The target is a HEPN domain-containing protein from Rhizobiaceae: MDLAHPDQSAKVRDILALATQYRDAAVKLGEGVSKPNHIPRRLLALHSIELYLNALLLAKGIDQKTICGFEHDLGERTRIAVNAGLVLRSRTAEHLATLSRNREYIVIRYGPVPTAKLSQINRVMATLDEVSKRVRRMLRAT

The starting design is a 75-residue minibinder: SESEEVRLLKRVLRRLIYATLKYLGLDPDSPEAKKLARKMLRQFKYDLEQAGFDTSSFTDEAFSEEAIEAEHRAQ

Computed backbone of the complex, before any changes:
Amino acid sequence: MDLAHPDQSAKVRDILALATQYRDAAVKLGEGVSKPNHIPRRLLALHSIELYLNALLLAKGIDQKTICGFEHDLGERTRIAVNAGLVLRSRTAEHLATLSRNREYIVIRYGPVPTAKLSQINRVMATLDEVSKRVRRMLRAT
Amino acid sequence: SESEEVRLLKRVLRRLIYATLKYLGLDPDSPEAKKLARKMLRQFKYDLEQAGFDTSSFTDEAFSEEAIEAEHRAQ
Repeated sequence: MDLAHPDQSAKVRDILALATQYRDAAVKLGEGVSKPNHIPRRLLALHSIELYLNALLLAKGIDQKTICGFEHDLGERTRIAVNAGLVLRSRTAEHLATLSRNREYIVIRYGPVPTAKLSQINRVMATLDEVSKRVRRMLRAT
Repeated sequence: SESEEVRLLKRVLRRLIYATLKYLGLDPDSPEAKKLARKMLRQFKYDLEQAGFDTSSFTDEAFSEEAIEAEHRAQ
């Protein structure tokens, strides 16, 4: 599927809207009542990041089947997005690669092999903030 | 009625179950896959309840094999 024409612009806008819904939900959970664990917030934030990157890749002509084939790999999405012109600070690109290497979306509390370490929630939220801003800026320019 | 945050968290959990079963190579129809999915649902509900969420909409039907598969296809 080629996104070089207007029909695909609508699909990209729908994905961006969904990414924003996840982002807003993750931000809102950080403002809520007492919460000793950040797992729900983390999961919303990670899915938001994935959707922002999906929207960018789709807008750059990468077809839906290829994007689905990445599963939840944020590192691979990031590598391709950077090759397509996304500008990220090096620590943000490295964090996205780390999230993929550690399989933080699978090996959380509910997965079969819990990780001993998860990224700090503030780092996850900072990565989301940068990715959302950079993707939106890049797509506005087109 | 459920909040938008709860609705999104249900979608996330369905995606996570699908990804976990695929990562382990488990047949979704197998007893092992069903047991794991139920365990993941129980643990997720517990964490949400500790965080103050109403999880009454996290029913077996909302996390059926059909619902999980449909969520994957909607990606």

The site has a largely nonpolar centre, formed by target Tyr22, Leu29, Pro40, Leu43 and Leu44, with charged residues on either side. The binder's first helix lays Leu8, Leu9 and Val12 across this surface. Near the start of that helix, Glu5 forms a salt bridge with target Lys28, and farther along, Arg15 and Lys22 pair with target Glu50 and Glu71. The end of the first helix and part of the second meet the target loop running from Arg103 to Pro112.

All structures and binding effects described here are computed, not measured. Each variant is made from the best design so far and compared with it.

The binder is first changed by V12L/Y23R, and predicted binding is severely impaired. In the starting design, Val12 rests against target Tyr22, Leu43 and His47, while Tyr23 lies on target Arg103 and Ile106. The variant has no reliable pose. Leucine may crowd the valine's niche, and arginine may be repelled by Arg103, but the two effects cannot be separated.

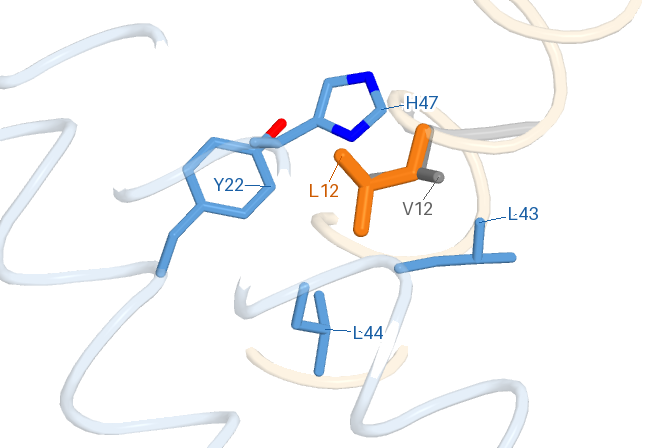
V12L is overlaid on the earlier pose beside target Tyr22, Leu43 and His47, with the old side chain gray, the new one orange and target residues blue. Throughout, dashed lines are the polar contacts of just the one model drawn; a bond that most other predictions lack is treated as absent in the text.

L8H/L24I greatly weakens predicted binding. These leucines sit toward opposite ends of the first helix, Leu8 against target Gln21 and Tyr22, and Leu24 against target Pro112. The mutated binder cannot be placed with confidence. A polar imidazole may be a poor substitute at position 8, and a β-branched isoleucine may fit less well at 24.

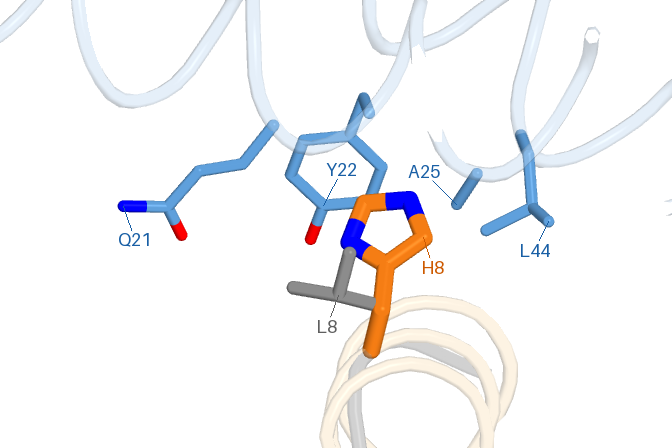
L8H is laid onto the earlier pose near target Gln21, Tyr22, Ala25 and Leu44.

Once A19R/T20E is made, the modelled interaction with the target is strengthened. On the first helix, Ala19 only grazes target His72 and Ile106, whereas Arg19 reaches target Glu50 and Glu71 and forms salt bridges with both. Glu20 trades the threonine's contact with target Pro112 for a salt bridge to target Arg103. These complementary charges appear to outweigh both the approach of Arg19 to the like-charged target Arg77 and some lost packing on target Ile106 and Tyr110. Both mutations are carried forward.

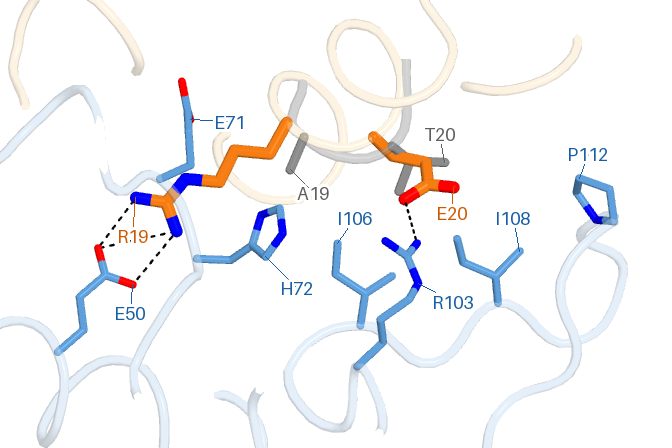
A19R/T20E is shown with target Glu50, Glu71, His72, Arg103 and Pro112.

The next mutation is L8R, and what follows is a steep fall in predicted binding. Binder Leu8 now has a backbone hydrogen bond to target Tyr22 in addition to its packing on Gln21 and Tyr22. No dependable pose emerges with arginine, plausibly because a long, charged side chain is costly to bury there.

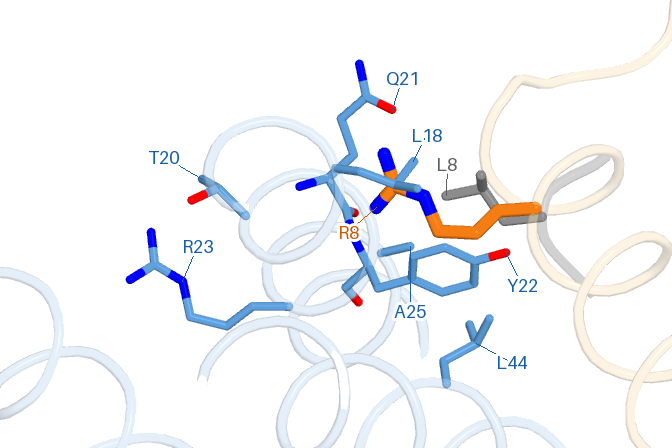
L8R is superimposed on the earlier pose among target Leu18, Gln21, Tyr22, Ala25 and Leu44.

L8Y/Q43R sharply reduces predicted binding. Tyrosine puts a broad ring where binder Leu8 fits against target Gln21 and Tyr22. On the second helix, Gln43 touches target Arg109, so an arginine there could bring like charges together. Crowding and repulsion are both possible, but the variant's position is too uncertain to show either.

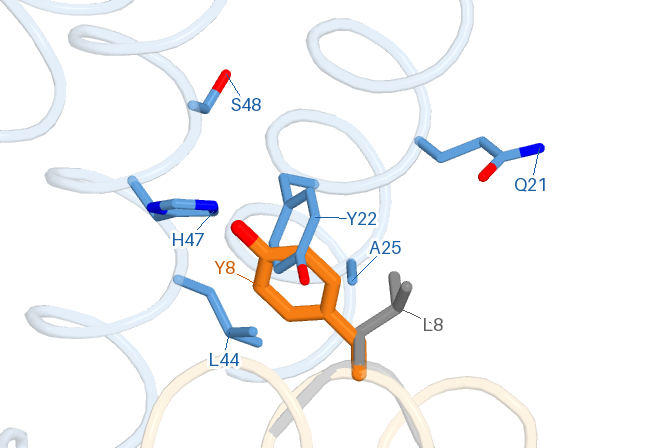
L8Y is drawn on the earlier pose with target Gln21, Tyr22, Leu44 and His47.

With R15E/L16P, the computed interaction is badly undermined. Binder Arg15 hydrogen-bonds to target His47, while Glu15 turns to target His72. Binder Leu16 packs against target Leu43, while Pro16 merely brushes target Tyr105. The salt bridge from binder Arg19 to target Glu50 also disappears. Proline probably disturbs the middle of the first helix, and glutamate may be unwelcome near the target's acidic patch.

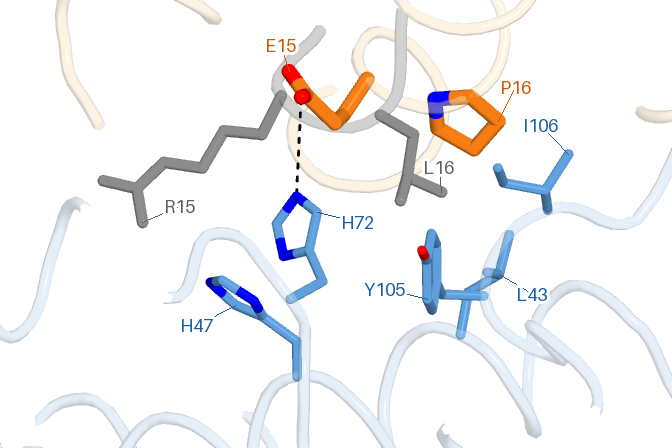
R15E/L16P is shown with target Leu43, His47, His72 and Tyr105.

The binder is altered by E5R/F53H, with a large predicted loss of binding. Its Glu5 lies against target Ala25, Lys28 and Leu29 and pairs with the lysine, while Phe53, in the loop after the second helix, covers Leu29. The variant finds no convincing placement. Charge reversal would be expected to turn attraction into repulsion, and histidine offers the leucine a more polar partner.

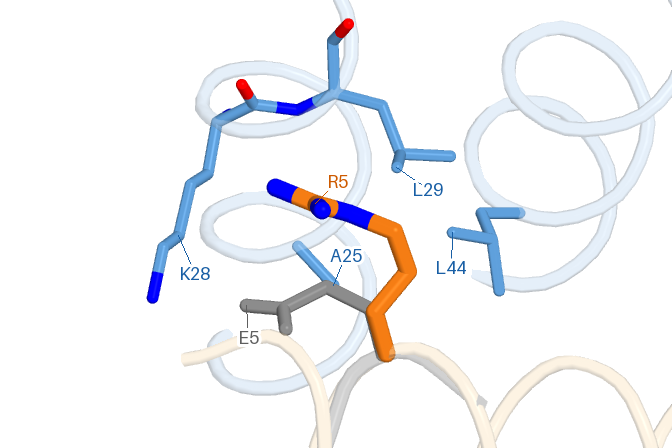
E5R is overlaid on the earlier pose beside target Ala25, Lys28 and Leu29.

L8A weakens modelled binding greatly and leaves the pose unresolved. Alanine suits a helix and adds neither charge nor bulk, so the likely cost is the leucine's lost packing on target Gln21 and Tyr22. Taken with L8R, this suggests a position that needs to be filled, and filled with a nonpolar group.

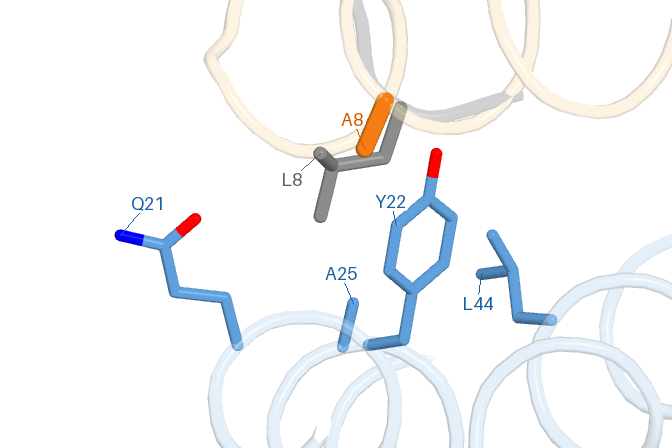
L8A is laid onto the earlier pose with target Gln21, Tyr22, Ala25 and Leu44.

Once R11W is made, the predicted interaction is far weaker. Arg11, on the first helix, has only glancing contact with target Leu18 and Tyr22, and tryptophan packs against both. The contacts do not explain the loss, but the case shows that added packing need not improve a design.

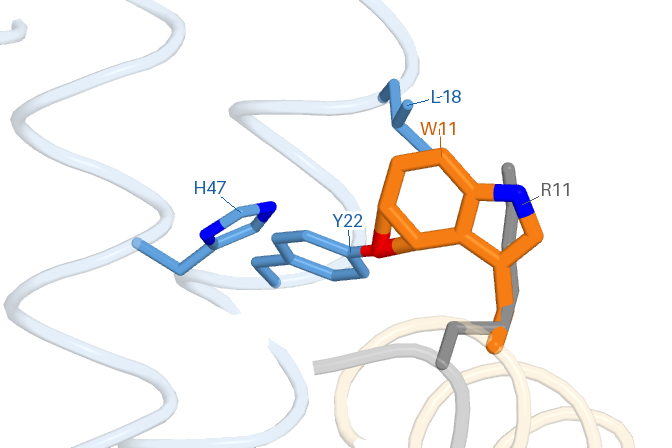
R11W is shown beside target Leu18, Tyr22 and His47.

The binder is changed by R15K/L16F, with essentially no net effect on predicted binding. Lys15 stays against target His47 but lacks the arginine's hydrogen bond. Phe16 keeps the contact with target Leu43 and extends to Tyr105, while binder Arg19 loses its salt bridge to target Glu71. Gains and losses seem to cancel, and the mutations are not kept.

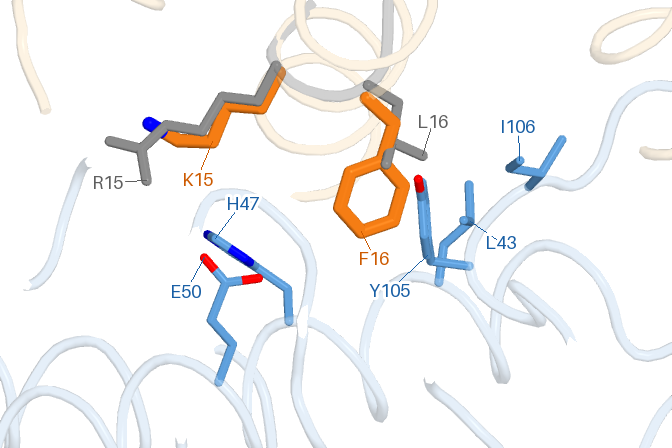
R15K/L16F appears with target Leu43, His47, Glu50 and Tyr105.

E20P/Y23P severely weakens computed binding. Binder Glu20 and Tyr23 both engage target Arg103, by a salt bridge and by packing respectively. The prolines lie against target Ile106 instead, and binder Arg19 parts from target Glu50. Proline cannot donate a backbone hydrogen bond, so distortion of the first helix probably compounds the loss of charge pairing.

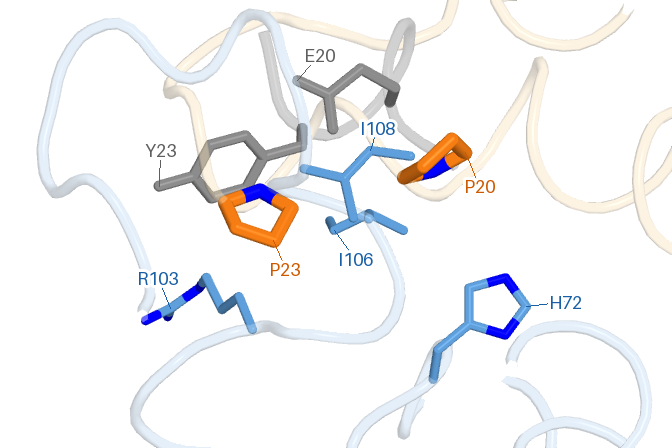
E20P/Y23P is shown with target His72, Arg103, Ile106 and Ile108.

After E5S/L8F, the modelled interaction is much poorer, and no trustworthy pose remains. Serine lacks the charge and reach with which binder Glu5 engages target Lys28. Phenylalanine keeps position 8 nonpolar, but its rigid ring may not fit against target Gln21 and Tyr22 as leucine does. Either mutation could be responsible.

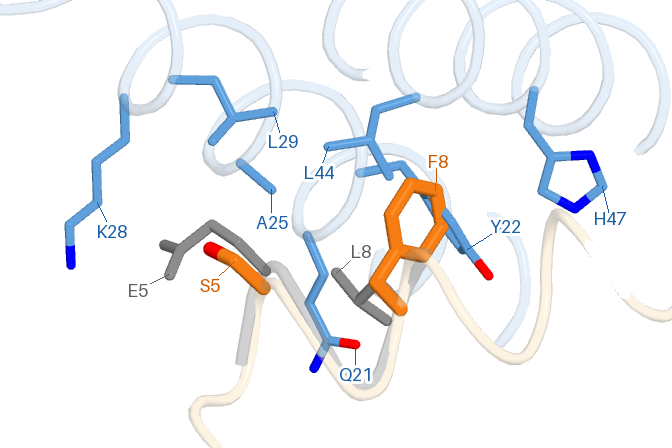
E5S/L8F is superimposed on the earlier pose near target Gln21, Tyr22, Lys28 and Leu29.

The binder's third helix is changed by H72Y, and predicted binding is enhanced. Binder His72 makes no steady contact with the target, whereas Tyr72 packs against target Glu71 and hydrogen-bonds to it. The longer, hydroxyl-tipped side chain appears to bring this helix into the interface. That seems to outweigh the packing lost by binder Val12 on target Tyr22 and by binder Lys22 on target Glu71. The mutation joins A19R/T20E in the best design so far.

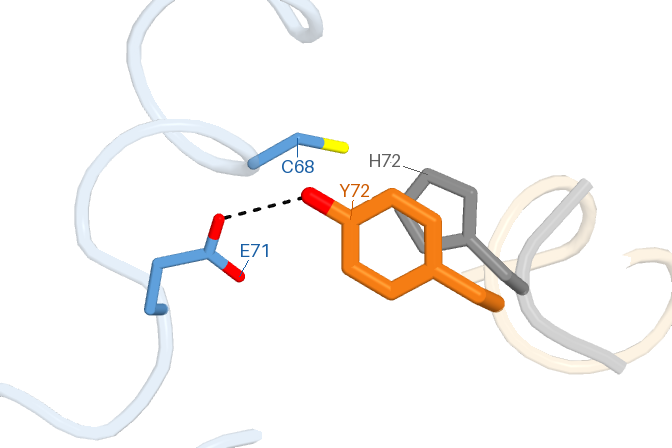
Binder mutation H72Y is shown with target Cys68 and Glu71.

E20A/Y23H weakens predicted binding. At this stage binder Glu20 pairs with target Arg103 and hydrogen-bonds to target Tyr110, and binder Tyr23 rests on Arg103. Their replacements only skim target Pro112, and binder Tyr72 loses its hold on target Glu71. Since no proline is involved this time, the result suggests that one or both of the original side chains matter in their own right.

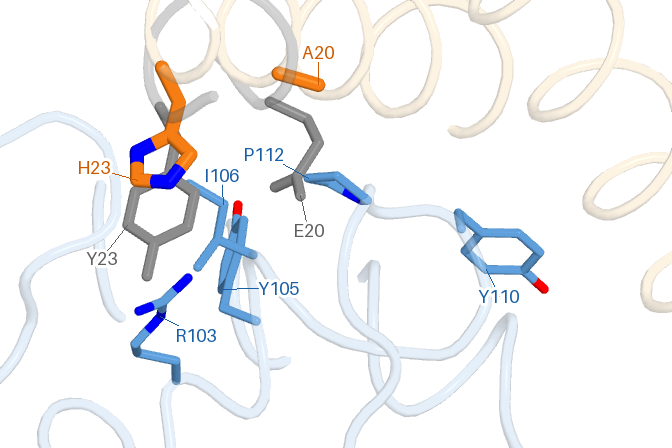
E20A/Y23H appears with target Arg103, Tyr110 and Pro112.

Once E4Q/F53I is made, the computed interaction is strengthened. Binder position 4, early in the first helix, barely reaches target Gln21 as either residue, and Ile53 covers target Leu29 and Pro40 just as Phe53 does. The contacts therefore leave the gain unexplained, although a better aliphatic fit or the removal of a negative charge might contribute. Both mutations are carried forward.

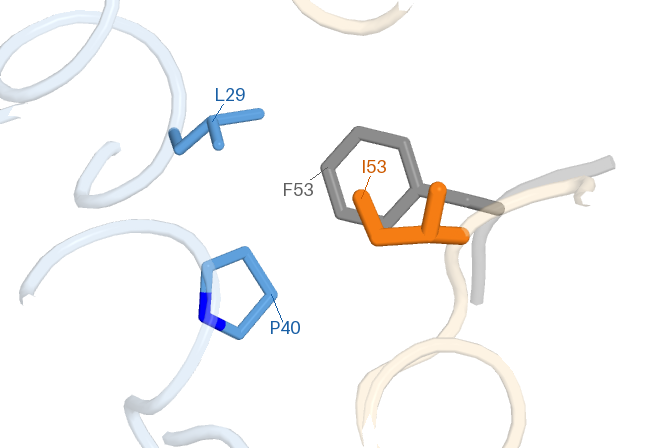
F53I is shown against target Leu29 and Pro40.

The binder is changed by E5P/Q75N, and predicted binding is impaired. Pro5 retains contact with target Ala25 but gives up Leu29 and the salt bridge to Lys28. At the binder's C terminus, Gln75 lies on target Cys68, while the shorter Asn75 scarcely reaches it or target Gln64. Contact thins at both positions, and either may account for the decline.

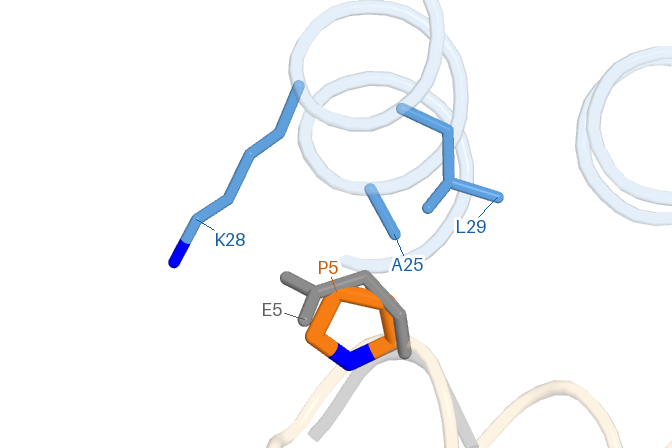
E5P is shown with target Ala25, Lys28 and Leu29.

L8A/Q43N greatly reduces predicted binding. Ala8 still touches target Tyr22 but loses the backbone hydrogen bond and the contact with target Gln21. Asn43 leaves target Tyr110 for Gly111 and a hydrogen bond to the backbone of Ile108. The binder shifts, its Arg15 gaining a salt bridge to target Glu50 as its Glu5 loses the one to target Lys28. The earlier result for L8A alone makes that mutation the likelier cause.

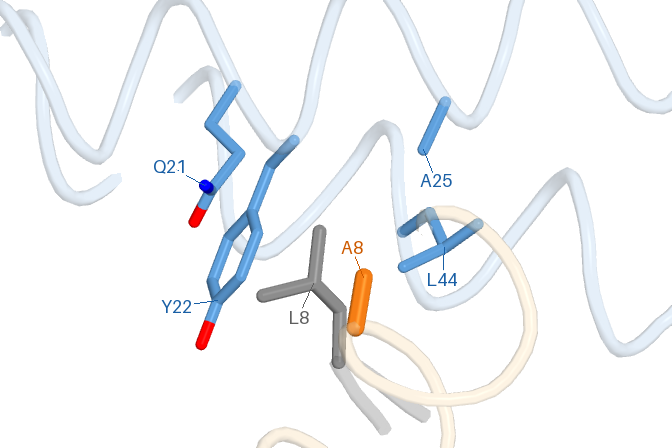
L8A is shown with target Gln21, Tyr22, Ala25 and Leu44.

The best design overall carries E4Q/A19R/T20E/F53I/H72Y, has a confidently modelled interface, and is predicted to bind far better than the start: SESQEVRLLKRVLRRLIYRELKYLGLDPDSPEAKKLARKMLRQFKYDLEQAGIDTSSFTDEAFSEEAIEAEYRAQ

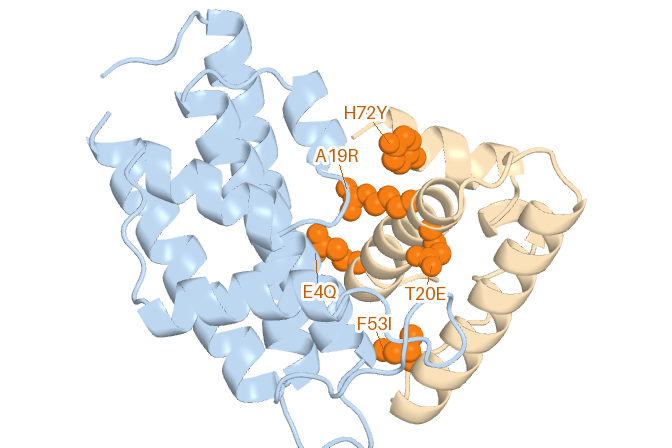
The final complex has the target in pale blue and the binder in pale orange, with side chains that differ from the start as orange spheres.

For this target, the predictions favor a helix with closely fitted aliphatic side chains flanked by complementary charges. Binder Leu8, against target Gln21 and Tyr22, is the clearest requirement, since every variant that replaces it fares far worse. Binder Leu9, Val12, Leu13 and Leu16 continue the nonpolar face, and Leu48 and Ile53 cover the patch around target Pro40, though their individual contributions are not isolated. Phenylalanine at 16 is tolerated when accompanied by lysine at 15.

Around this core, the favored binder has glutamate at 5 for target Lys28, arginine at 19 for target Glu50 and Glu71, and glutamate at 20 with tyrosine at 23 for target Arg103. Tyrosine at 72 adds a hydrogen bond from the third helix to target Glu71. The predictions argue against proline in the first helix, against tryptophan at 11, and against combinations of mutations that remove or reverse the charges at 5, 15 or 20.